A phenylalanine on one of the target's helices sits in the middle of this site, with more aromatic and aliphatic side chains beside it and a few polar ones around the edge. The target is a flavodoxin domain-containing protein from Caldisericum exile, possibly just one domain of it, and the binder is a helical minibinder of 66 residues. All structures here are predictions, and the effect of each sequence change is judged by computation rather than measured.

Target sequence: MNEIAVYFSGTGKNKLLGEAIKEIRDCKILEIKDNLKRNFFRDAFYTIIGKVVDIEPSTFDFDEFEKVFILTPIWASNIPFPMRSFIVKNRNALINKEIIFVSSSGFGERNKSVLTKLNEILGSVVEKALFVKEADVNSGKYRELLEKFLNEL

Starting binder: SEIRILDALFLIILNASEAKIARLRAQGEGSEEAIAREKRRRQRNLNGYVRERARLVEEERRRRAS

Predicted structure:
């Protein structure tokens, strides 16, 4: 009950990961929505320049939670602008929480670059992260990978 | 500037799209639907680029007028 999964899902893959974490950890779940029509070019551009946009919800009360899972795809080797917007608007509430990062867009060795950018946005160091390949989401293998990862926390 | 970043990003995406279409045409018969899909993607990207560029130009004009 002191854990929450916060996710942004462009194509639905991170919704699957979020739902699985909710089932395995018996935690709360929160979807972040930018309410924009998906457009590959604009989404990449906003992510590259770090644009902060209006999001739903804009703020959230994290007082009862000690552990926050952040789930998002990776856009342009960076944190997608909707999740960046949420983190920036909630940084003070998140700074003292244990943050665990999960993504459906793993790229092997490029993962450290994404974590560096996430750390900069949060203002703290995320030490526990899982990057899941889309093929493993599509095949269902992601569930086994998640269970192993979550049991080792 | 953001306009320069936008122009560079669009050029990269446009060149990749043209290269993909060229490869699909070289494959010959059976590629027509894949080419059509790529042309639709190109049009969506162009529409997004034009919209965002117009917005950035207007923002620049307002900033200079103030």

That central phenylalanine is target F41. The binder's first helix lays I5, L6, L9, F10 and I13 across target F40, F41, A44, F45, I48 and I49. From its second helix, Y49 reaches target F41 and L56 reaches target F45. Substitutions always refer to the binder, and each mutant is compared with the template, meaning the best design so far.

The first mutant combines R44D and N45D in the second helix, where R44 grazes target N39 and N45 grazes target F40 and F41. The pair is predicted to strengthen binding greatly and becomes the template. D44 makes a backbone hydrogen bond with target N39, while D45 rests on target F41 and hydrogen-bonds to its backbone. Carboxylates often suit the exposed amide groups at the start of a helix, which may apply here, though neither substitution can take the credit alone.

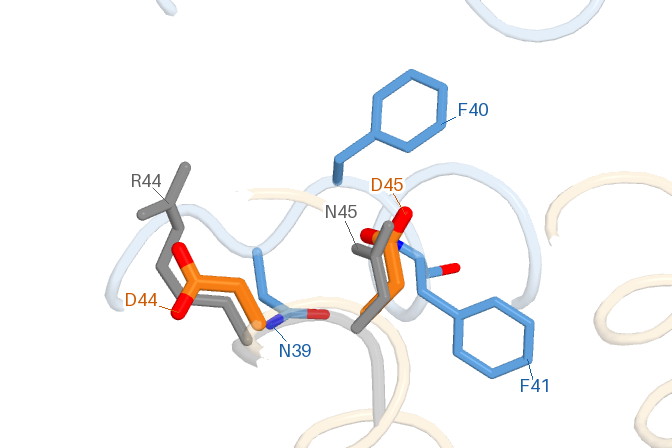
R44D and N45D beside target N39, F40 and F41, with old side chains in gray, new ones in orange and target residues in blue. Each close-up shows one of several predicted models, with close polar atoms joined by dashes; the text counts only contacts that most of the models share.

Next come L9D and R55W. Binder L9 nestles among target F41, A44, F45 and I48, and R55 lies near the like charge of target K51. This is predicted to be highly deleterious, and no reliable bound arrangement emerges. Burying an aspartate in the middle of a hydrophobic patch is the likelier cause, although the tryptophan may contribute.

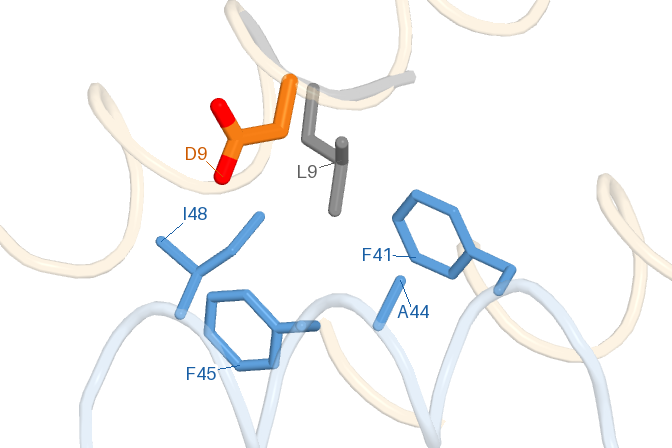
L9D overlaid on the template's pose, with target F41, A44, F45 and I48.

E2L and L6P both fall in the first helix, where E2 brushes target F45 and I49, and L6 lies against target F41 and F45. Together they are predicted to destabilize the complex severely. The binder no longer docks with any certainty. Proline cannot donate a backbone hydrogen bond, so it probably distorts the helix while also removing the leucine's packing.

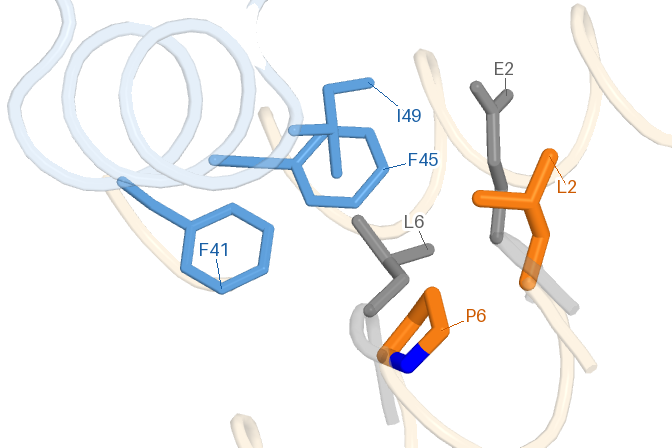
L6P and E2L superimposed on the template's pose, near target F41, F45 and I49.

Another mutant joins E2L with D45N and G48V. In the template, E2 skims target F45 and I49, D45 touches target F41 and bonds to its backbone, and G48 hardly reaches target N39 and F41. The combination is predicted to improve binding, so all three substitutions carry forward. L2 now meets target I49, N45 hydrogen-bonds to target N39 while staying against F41, and V48 fits against target N39, F41 and R42. Valine plausibly fills space that glycine leaves empty, but its share is not isolated. The gain comes even though binder D44 loses its bond to target N39 and binder E52 loses contact with target R42.

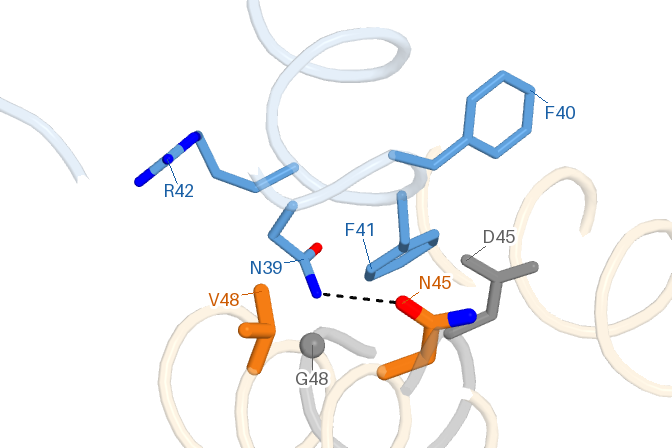
D45N and G48V with target N39, F40, F41 and R42.

L2E and F10Y then alter the leucine touching target I49 and the phenylalanine touching target F41. This is predicted to be beneficial, and the mutant becomes the template. E2 and Y10 keep those same partners, so the contacts do not explain the gain. Both positions may be exposed enough to welcome a polar tip. Evidently the mutant can do well without leucine at position 2.

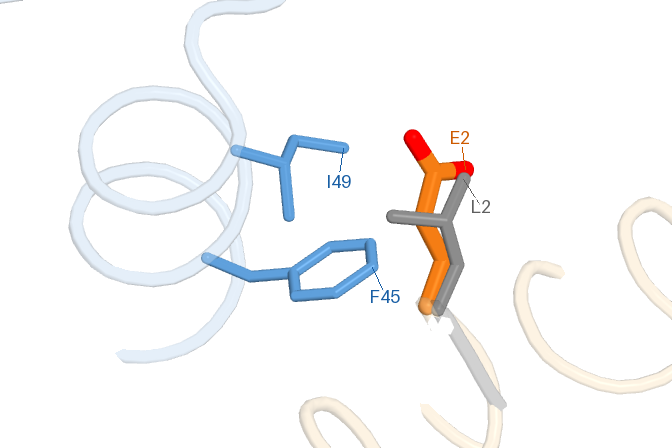
L2E next to target F45 and I49.

L6H and N45D replace the leucine on target F41 and F45, and the asparagine that bonds to target N39 and leans on F41. The pairing is predicted to impair binding sharply. H6 still touches both phenylalanines, D45 trades the N39 bond for one to the target's F41 backbone, and binder E2 slips off target I49. Histidine is more polar than leucine and may be a poor match for those rings even while touching them.

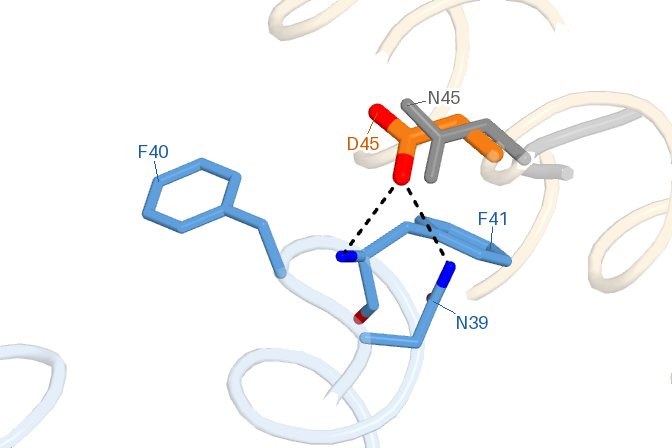
N45D beside target N39, F40 and F41.

The following mutant has L6H and N45D plus R55V. It changes the leucine on target F41 and F45, the asparagine bonded to target N39, and the arginine near target K51. It is predicted to weaken binding. H6 and D45 sit as in the previous mutant, V55 has no lasting target contact, and binder D44 regains its backbone bond to target N39. The loss is smaller than without R55V, perhaps because the repulsion from target K51 is gone.

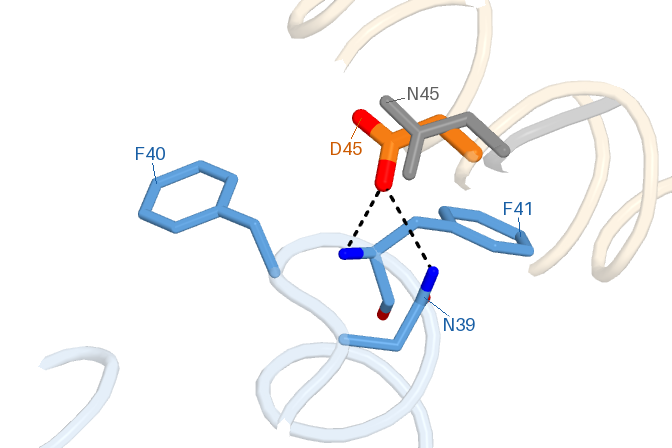
N45D shown with target N39, F40 and F41.

L6H is also paired with E32D, combining the position on target F41 and F45 with one that makes no steady target contact. The result is predicted to be harmful. H6 keeps both aromatic neighbors, D32 stays off the target, and binder R55 is no longer close to target K51. With N45 intact this time, suspicion falls mainly on the histidine.

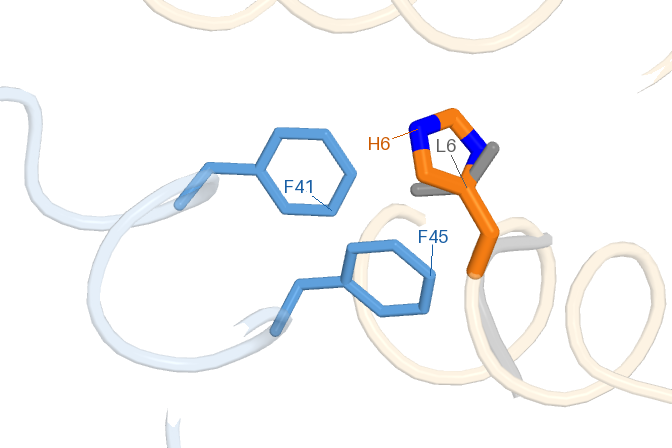
L6H against target F41 and F45.

R4D and L6H lie close together in the first helix. R4 has no persistent partner on the target, whereas L6 covers target F41 and F45. This mutant is predicted to be strongly deleterious and yields no dependable pose. Reversing the charge at position 4 may compound the histidine's cost by affecting the binder's own helix, but no interface contact accounts for it.

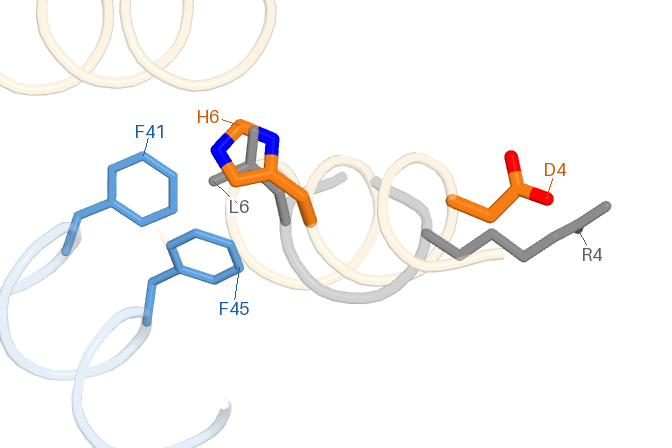
L6H and R4D placed on the template's pose, with target F41 and F45.

I5F, N45Y and V48N change both helices at once. Binder I5 rests on target F45 and I49, N45 bonds to target N39 and touches F41, and V48 lies against target N39, F41 and R42. The trio is predicted to destabilize the complex greatly, leaving its geometry uncertain. The new rings could crowd the interface, and asparagine gives up valine's nonpolar surface, so the blame cannot be assigned.

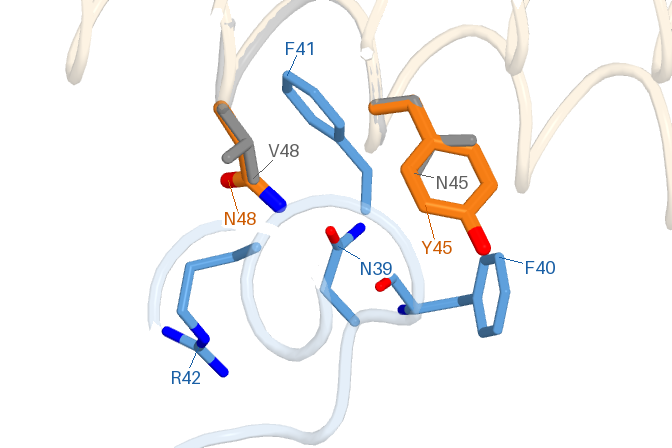
V48N and N45Y overlaid on the template's pose, near target N39, F40, F41 and R42.

Then L6H, E32D and N45D appear together, replacing the leucine on target F41 and F45, a glutamate away from the interface, and the asparagine bonded to target N39. This is predicted to be very harmful. H6 keeps its neighbors, D32 makes no stable contact, and D45 bonds to both target N39 and the F41 backbone. Despite those bonds, the mutant fares worse than L6H with E32D alone, which points to a cost for aspartate in this background. Its charge may be awkward to bury beside binder V48, which is absent from the first mutant.

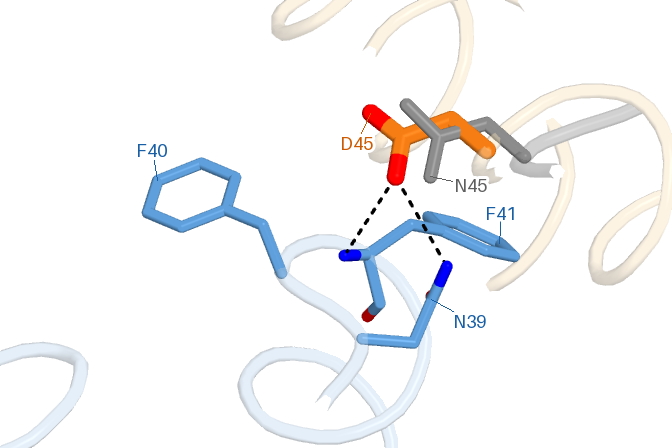
N45D among target N39, F40 and F41.

In the next mutant, L6H at the contact with target F41 and F45 accompanies Q27A, whose glutamine has no regular target contact. These substitutions are predicted to impair binding. H6 again touches both rings, and A27 stays clear of the target. A similar loss with a different remote partner strengthens the inference that histidine itself is the problem.

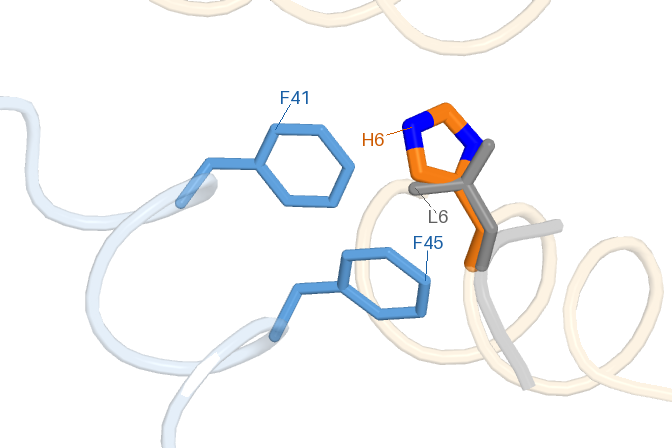
L6H with target F41 and F45.

I5F and N45F put phenylalanines in place of the isoleucine on target F45 and I49 and the asparagine bonded to target N39. The mutant is predicted to weaken binding drastically, and it cannot be placed reliably on the target. An aromatic patch does not necessarily have room for more rings. Crowding or the lost hydrogen bond could be responsible, and the two positions remain unseparated.

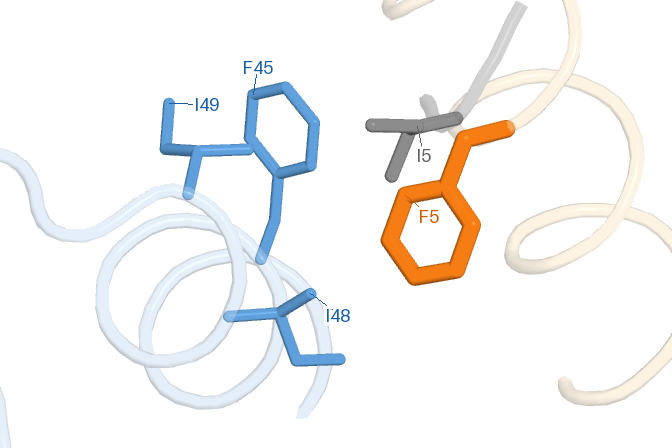
I5F superimposed on the template's pose, with target F45, I48 and I49.

E52Q and L56M lie farther along the second helix. In the template, E52 rests against target Y46 and hydrogen-bonds to it, while L56 touches target F45. These conservative substitutions are predicted to be deleterious. Q52 contacts target F45 instead of Y46, M56 remains on target F45, and binder R55 is no longer near target K51. A carboxylate accepts a tyrosine's hydrogen bond more strongly than an amide does, which may explain the loss, though methionine's flexibility could also matter.

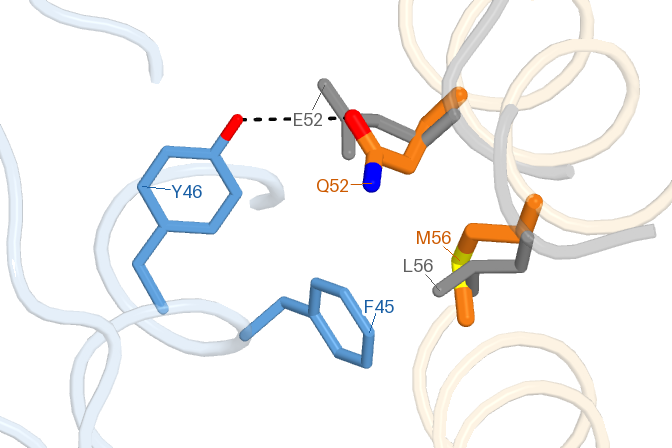
E52Q and L56M beside target F45 and Y46.

With Y10I and V48Y, the residues replaced are the tyrosine on target F41 and the valine against target N39, F41 and R42. The pair is predicted to impair binding severely. I10 still reaches target F41, and Y48 touches target F41 and R42. However, binder N45 loses its bond to target N39, and binder E52 leaves target Y46 for F45. The bulky Y48 may shift the second helix off its polar partners, although losing the ring at position 10 could contribute.

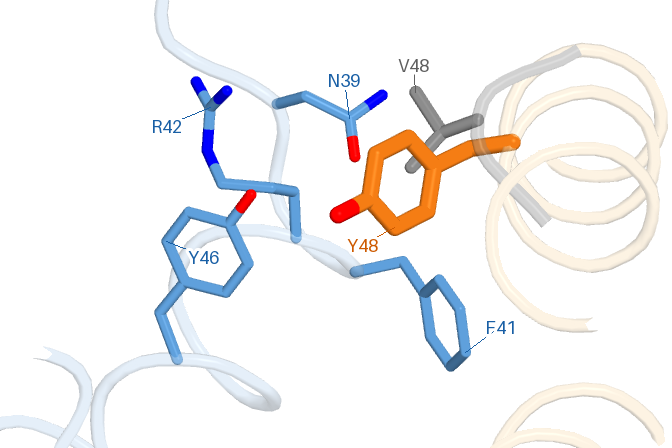
V48Y with target N39, F41, R42 and Y46.

L6E and L9F replace neighboring leucines that both touch target F41 and F45, with L9 also reaching target A44. This is predicted to be extremely harmful, and no convincing complex forms. Glutamate would press a charge against the target's rings, and phenylalanine may be too large for the space over target A44. Either could be enough.

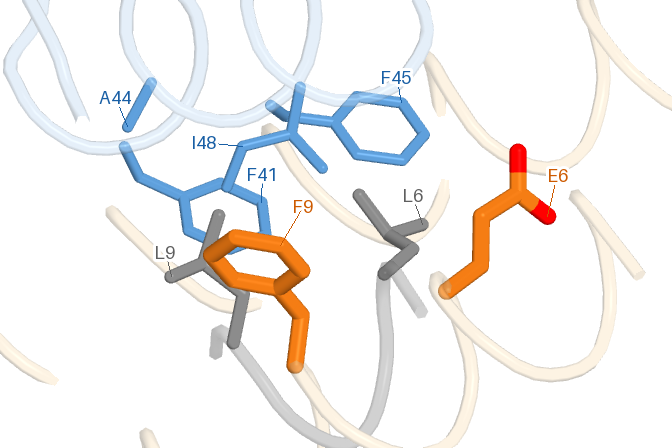
L9F and L6E near target F41, A44, F45 and I48.

R4D, L6H and N45D together change an arginine off the interface, the leucine on target F41 and F45, and the asparagine bonded to target N39. They are predicted to destabilize the complex heavily. The pose is unresolved, as it is with R4D and L6H alone, so the aspartate at position 45 offers no visible rescue.

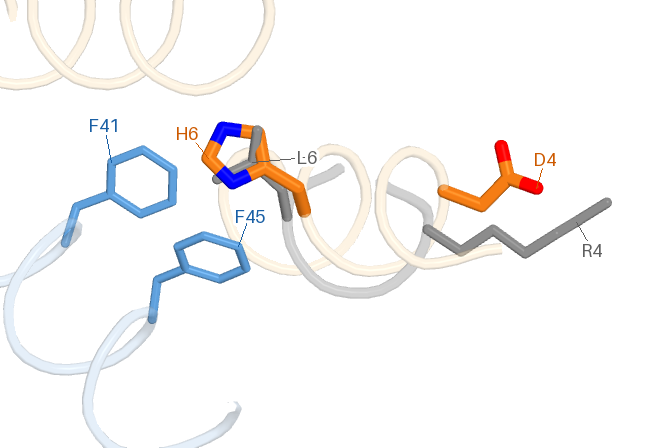
L6H and R4D overlaid on the template's pose, beside target F41 and F45.

E2Y and R55M replace the glutamate touching target I49 and the arginine close to target K51. The mutant is predicted to be roughly neutral, so the template stays. Y2 still contacts target I49, and M55 has no consistent target partner. Both positions seem peripheral, and removing the like charge brings no evident gain in this combination.

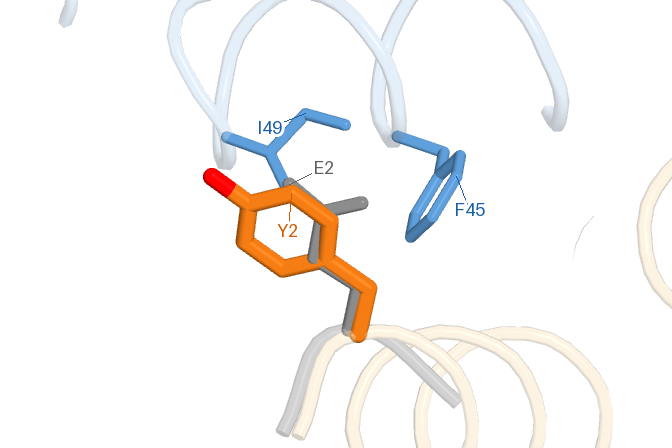
E2Y next to target F45 and I49.

The best design overall is the template produced by L2E and F10Y. It differs from the start by F10Y, R44D and G48V, has a confidently modelled interface, and is predicted to bind much more strongly.

Final binder: SEIRILDALYLIILNASEAKIARLRAQGEGSEEAIAREKRRRQDNLNVYVRERARLVEEERRRRAS

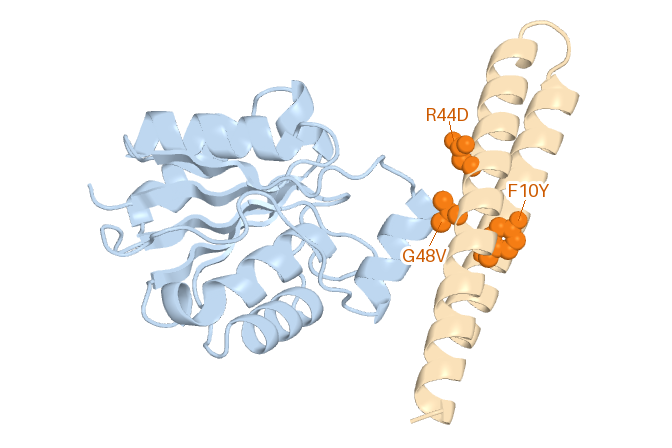
The whole final complex, with the target in pale blue, the binder in pale orange and side chains that differ from the start as orange spheres.

For this target, the predictions favor a close-fitting hydrophobic face over target F41 and F45. Binder I5, L6, L9, I13 and L56 supply its aliphatic side chains, while Y10 and Y49 set rings against target F41. Of these, leucine at position 6 has the most support, since every mutant replacing it fares worse. Position 48 appears to suit a compact nonpolar residue such as valine.

Around that face, the predictions favor asparagine at binder position 45 for target N39, glutamate at 52 for target Y46, and aspartate at 44, retained from the large early gain. Positions 2 and 55 look more permissive. They disfavor charge at 6 or 9, histidine or proline at 6, and added aromatic bulk at 5, 9, 45 or 48, with the caveat that each of those substitutions is seen only in combination with others.